# A helical minibinder for ycf19

Our target is ycf19, an uncharacterized protein from the alga Guillardia theta. The site is mostly helical, with hydrophobic side chains interspersed with serines, glutamines and asparagines.

Here is the target: MSNSFTLLFSSFIGFLQIYLILLLIRVSLTWFPNVNWYGQPFYSLSRITDPYLKMFRGIVPPLIGIDISPILGFILLQCIMQIVSNIGLSS

And here is our starting binder, which meets it with two helices: QNEHDEEKEVAKKTLKEIRSATRIKISILRITLSINKRMAKKGDKKAKIAIFFDKLLLRIQEIELAITERKLRALQ

Backbone model:
């Protein structure tokens, strides 16, 4: 139980942190007008992050032509990571 | 007894990973905020909104870093 569960938990937290970093980069790049989303590495970034971010499309109407749905997606995953880490590390 | 010690060592390692990743996210946000501040000085209205969200996200990351450091100190 201890070694296998502990390793899986640590790996899961590591994956979440990497994904959060990628999401943050994606969110930050959306503010800039000159990003070529068809060129590397931005295309790969969008393909990795789109499955999660697609879940948030259409939840919030654009504000002054700005879609804040990716920010909500990032905040939610950040909260999930904090909750999971608190539960798994509290014992 | 040894199982508890091993679990505490894994917890320390995991918290150190969270700390490192949070520092990276803070660095990204500080860079993004700096760029958006320059764009706002040039009159970009979208950049002013971006500054608000950058500061919000930065605050969230600073809170996580503080919590993580407190938990690491508690395990010492």
């Amino acid at each position: 139980m201890s070694n296998s569960f502990t390793l899986l938990f640590s790996s899961f937290i590591g994956f979440l942190q990497i994904y959060l970093i990628l999401l943050l980069i994606r969110v930050s790049l959306t503010w800039f007008p000159n990003v070529n989303w068809y060129g590397q590495p931005f295309y790969s970034l969008s393909r990795i992050t789109d499955p999660y971010l697609k879940m948030f499309r259409g939840i919030v109407p654009p504000l002054i032509g700005i879609d804040i749905s990716p920010i909500l997606g990032f905040i939610l995953l950040q909260c999930i990571m904090q909750i999971v880490s608190n539960i798994g590390l509290s014992s | 007894q040894n199982e508890h010690d091993e679990e505490k060592e894994v917890a320390k390692k995991t918290l150190k990973e969270i700390r490192s990743a949070t520092r990276i996210k803070i660095s990204i946000l500080r860079i993004t905020l700096s760029i958006n501040k320059r764009m706002a000085k040039k009159g970009d209205k979208k950049a002013k909104i971006a500054i608000f969200f950058d500061k919000l996200l930065l605050r969230i990351q600073e809170i996580e870093l503080a919590i993580t450091e407190r938990k690491l100190r508690a395990l010492q």

Every structure and outcome here is computed, and none is measured. Swaps always name binder residues, and we compare each variant with the baseline, the best design so far.

## The middle of the interface

We begin with A21Y, I28M, F53V and Q61S. In the starting binder, A21 rests on target Q17, I28 on target L24 and I25, and F53 on target W31, I68 and I71, while Q61 hydrogen-bonds to target Q78. In terms of predicted binding, this is a large step backward. No reliable pose emerges, so we cannot single out a cause, although tyrosine may crowd the space alanine occupied.

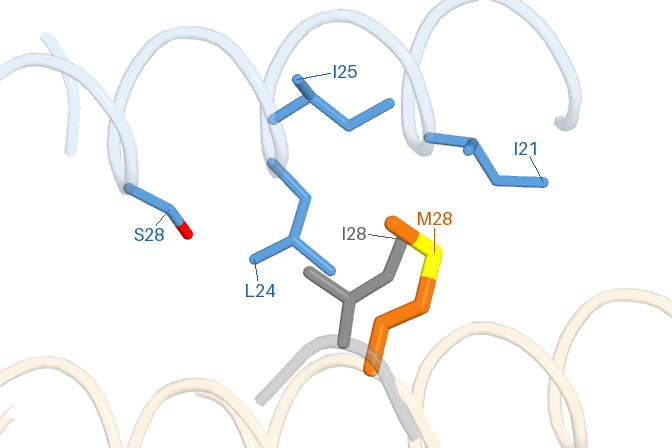
Binder I28M beside target I21, L24, I25 and S28, with the old side chain gray, the new one orange and target residues blue. Each close-up shows one of several predicted models, with close polar atoms joined by dashes; only those that persist from model to model count as bonds in the text.

Next come E3H, K46R, F53L and Q61E. Binder E3 grazes target S2, and K46 bonds to the target's T30 backbone while touching its W31 and I66. F53 and Q61 sit as before. With these swaps in place, the binder is expected to bind worse. H3 reaches target N3, R46 bonds to the target backbone at T30 and W31, and E61 keeps the bond to target Q78. However, L53 misses target I68, and binder M39 and I49 lose target F32 and I66. Thinner packing or the new charge at 61 could be responsible.

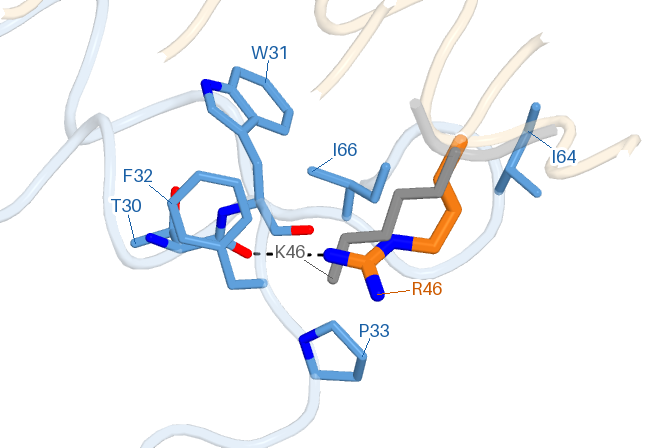
Binder K46R beside target T30, W31 and I66.

Now take I60M alone, where the isoleucine lies against target I75. Following this swap, the binder is predicted to hold about as tightly as the baseline. Methionine covers the same residue, suggesting that either hydrophobic shape serves, although binder E64 loses its bond to target Q78. We keep isoleucine.

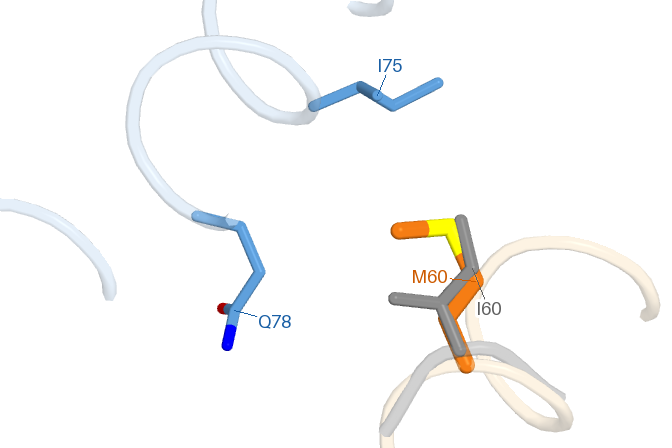
Binder I60M beside target I75 and Q78.

## The target's N-terminus and the length of the site

E3D shortens the glutamate that grazes target S2. Per the model, it probably does not alter affinity. Aspartate only brushes target N3, so neither acid seems to contribute much, and the baseline stays.

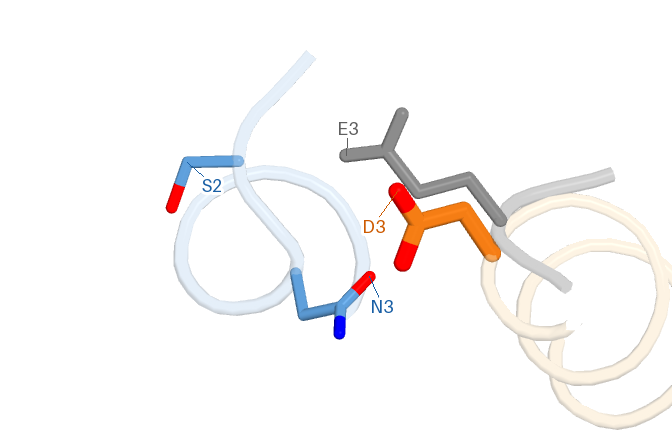
Binder E3D beside target S2 and N3.

Consider I18N, I28N, I49W and K71Y. Binder I18 touches target I13 and M81, I28 covers target L24 and I25, I49 meets target I66, and K71 bonds to target N86. Under these swaps, predicted binding is far worse, with no trustworthy pose to inspect. Putting polar asparagines against hydrophobic patches is a plausible cause, since burying an amide without partners is costly, but the aromatic swaps may contribute too.

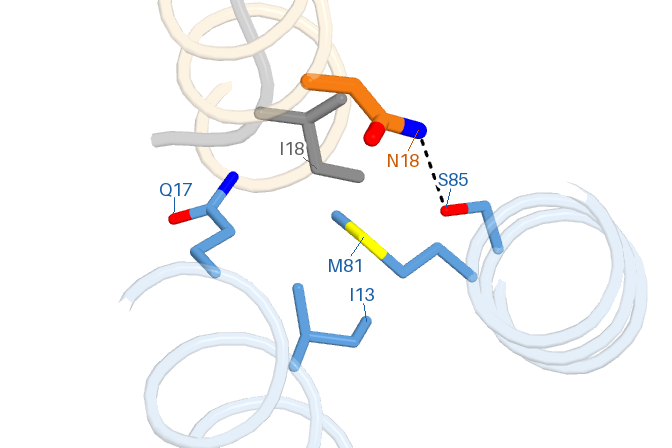
Binder I18N beside target I13, Q17, M81 and S85.

Now we try V10I, N36L, I67R and K71R. Binder V10 touches target T6, N36 skims target W31 and F32, I67 has no steady partner, and K71 bonds to target N86. This variant is modelled to engage slightly more strongly, and becomes our baseline.

I10 extends to target L7, and L36 settles against both aromatic rings. Both arginines bond to target N86, and R71 also bonds to target S85, including its backbone. Meanwhile, binder T32 trades target S28 for F32, and target W31 exchanges binder F53 for D54. Larger hydrophobic surfaces and arginine's several hydrogen-bond donors may both help.

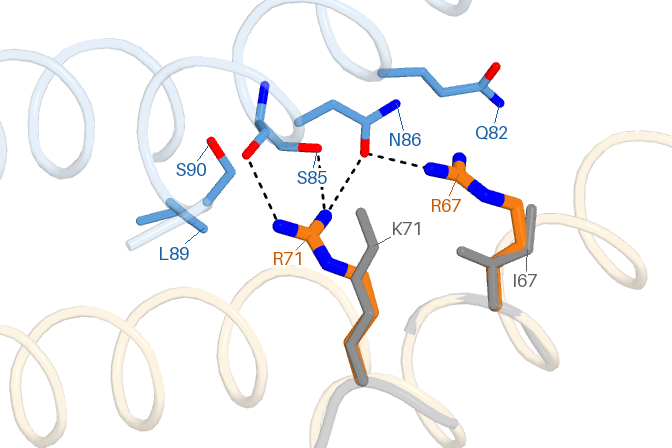
Binder K71R and I67R beside target Q82, S85, N86 and L89.

What about I24W, where the isoleucine rests on target I21? In terms of computed binding, it is neither a gain nor a loss. Tryptophan hardly reaches that residue, so its extra bulk apparently goes unused. Binder R67 also switches from target N86 to Q82. We keep the baseline.

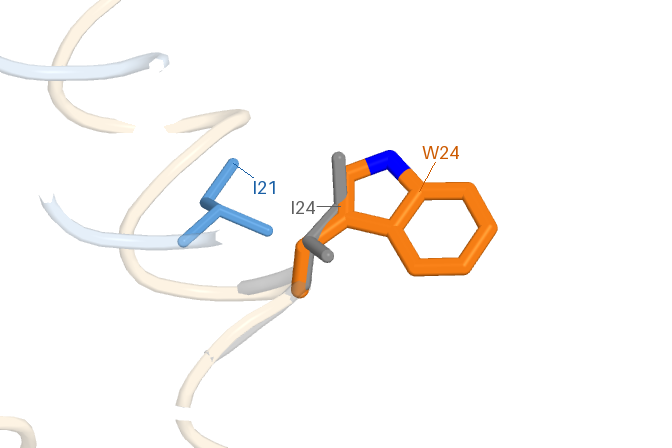
Binder I24W beside target I21.

## The aromatic patch and the outer edges

The next variant combines T32R, L36T, K46T and R67L. Binder T32 touches target F32, L36 covers target W31 and F32, K46 now lies against target G65 and I66, and R67 bonds to target N86. With these in place, the modelled binder plausibly binds worse. R32 finds the target's V27 backbone and T46 keeps its neighbours, but T36 only skims target W31, and L67 has no lasting contact. Losing cover over the aromatic rings and a hydrogen bond may outweigh what is gained.

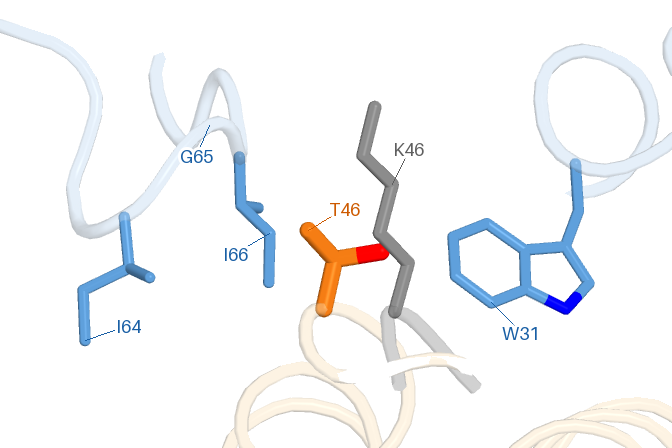
Binder K46T beside target W31, G65 and I66.

We return to E3H, this time alone, with the glutamate just brushing target N3. Following this swap, the binder is expected to hold about as tightly as before. Histidine finds no steady partner, consistent with a tolerant edge position, and we leave the baseline unchanged.

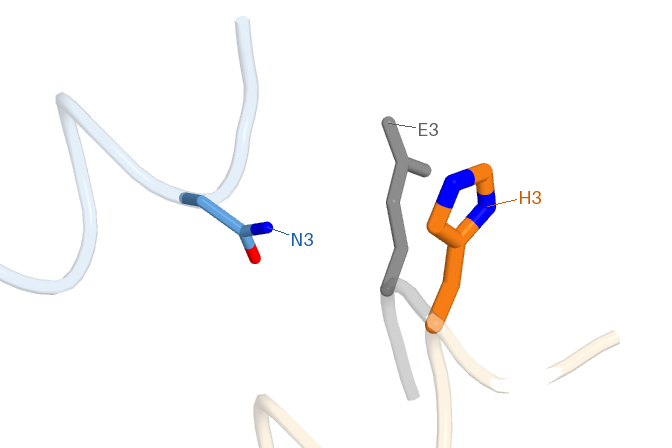
Binder E3H beside target N3.

Now pair I26M with F53L. Binder I26 has no regular target contact, while F53 touches target I68 and I71. Per the model, the pair probably boosts affinity slightly, and we carry both forward. M26 still lacks a partner, and L53 retains only target I71, so the contacts do not explain the gain.

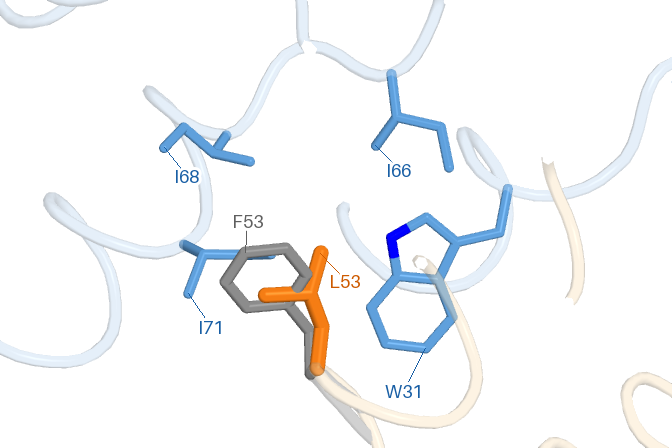
Binder F53L beside target W31, I66, I68 and I71.

Next are E3H, T32V, D44S and D54H. Binder E3 brushes target N3, T32 touches target F32, D54 touches target W31, and D44 sits in the loop without a steady partner. Under these swaps, predicted binding is slightly better, and all four join the baseline.

V32 lies against target S28, while H54 hydrogen-bonds to that serine and rests on target W31. H3 now bonds to target S2, and S44 remains unengaged. Histidine's polar ring may suit a hydroxyl beside an aromatic, although this variant cannot isolate its effect.

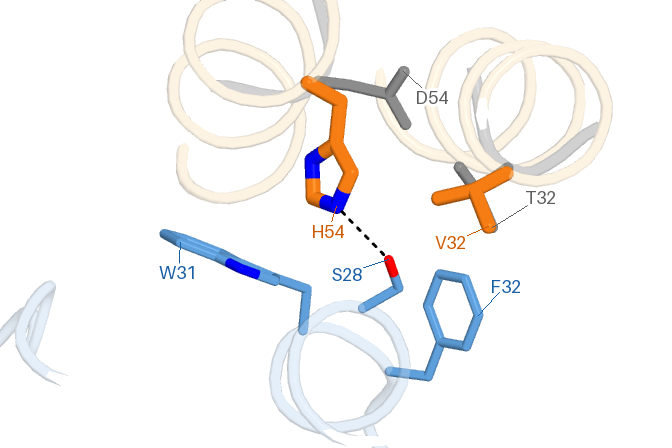
Binder T32V and D54H beside target S28, W31 and F32.

Then we have K46F, L53Y, Q61L and R71Q. Binder K46 touches target W31, L53 touches target W31 and I71, Q61 bonds to target Q78, and R71 bonds to target S85 and N86. This variant is predicted to engage far less strongly, and its pose changes. Y53 bonds to target S28, but F46 merely grazes target I18 and I21, L61 skims target W31, and Q71 has no stable partner. Removing polar anchors may let the binder slip out of register.

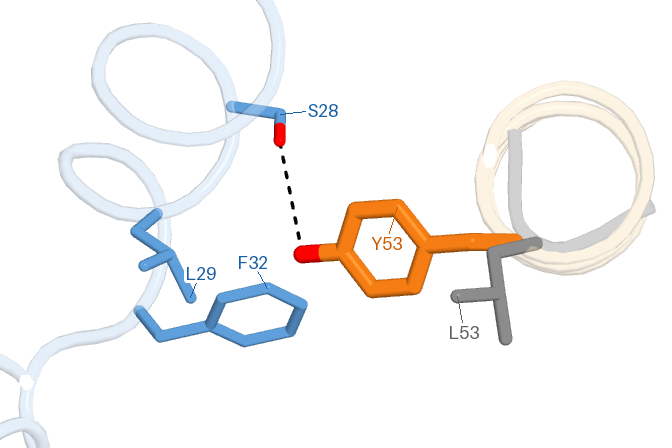
Binder L53Y beside target S28, L29 and F32, with the old binder laid onto the new pose.

A50G removes a methyl group that rests on target W31. In terms of predicted binding, this is an improvement, and we keep it. Glycine scarcely touches the tryptophan, but binder A11, V32 and M39 gain contacts with target L89, F32 and P33, respectively. Glycine usually costs helix stability, yet here the extra room may let the binder seat more closely.

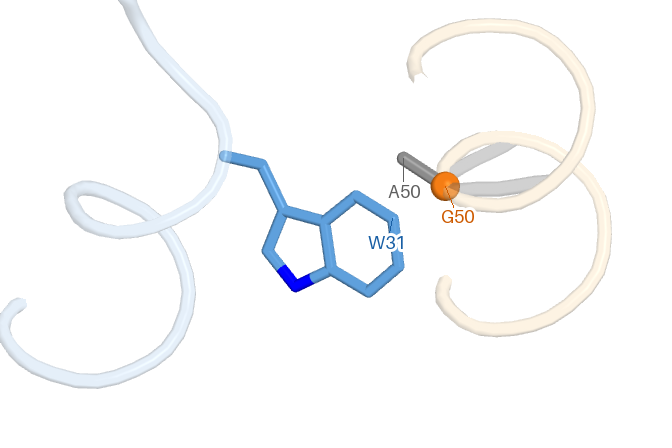
Binder A50G beside target W31.

## Along both binder helices

Now consider I10V, I35A, I60M and Q61E. Binder I10 touches target T6 and L7, I35 meets target F32, I60 meets target I75, and Q61 bonds to target Q78. With these in place, the binder is expected to bind worse, so the baseline stands. V10 loses target L7, while the other three keep their partners. Nearby, binder E6 and T14 lose hydrogen bonds to target N3 and S10. Smaller side chains may loosen the first helix's grip, and the charge at 61 is again a suspect.

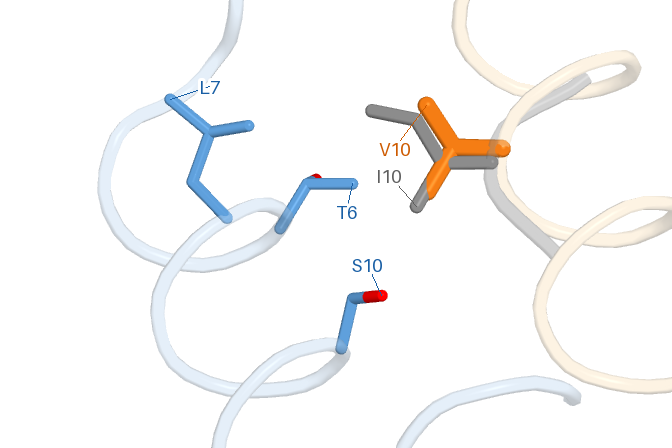
Binder I10V beside target T6, L7 and S10.

## The whole interface

Our best design is the one completed by A50G, and it is predicted to bind far better than the start. It also carries E3H, V10I, I26M, T32V, N36L, D44S, F53L, D54H, I67R and K71R.

Here is its sequence: QNHHDEEKEIAKKTLKEIRSATRIKMSILRIVLSILKRMAKKGSKKAKIGIFLHKLLLRIQEIELARTERRLRALQ

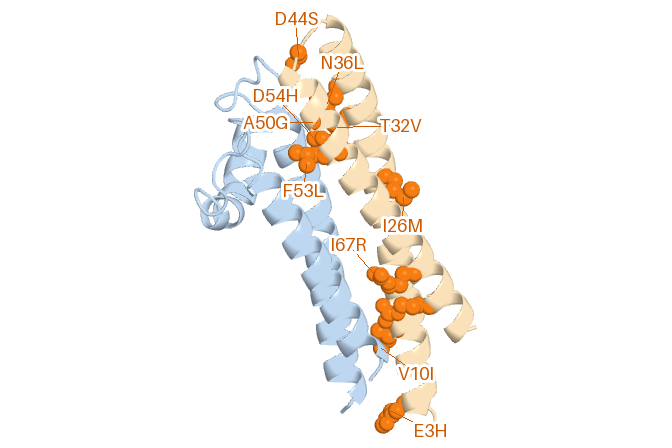
The final complex, with the target pale blue, the binder pale orange and side chains that differ from the start as orange spheres.

So what does this target want? The predictions favor a hydrophobic stripe along the binder's first helix: I10 on target L7, I18 on target I13 and M81, I28 on target L24 and I25, and V32, I35, L36 and M39 around target F32. On the second helix, they favor glycine at 50, with I49, L53 and H54 around target W31, and hydrophobic residues at 57 and 60 against target I75.

The favored design also matches polar groups: binder K25 and Q61 with target Q78, H54 with target S28, and R67 and R71 with target Q82, S85 and N86. Binder positions 3 and 24 appear tolerant. With the caution that these swaps came in groups, the predictions argue against making the stripe polar, trimming its side chains, or replacing Q61.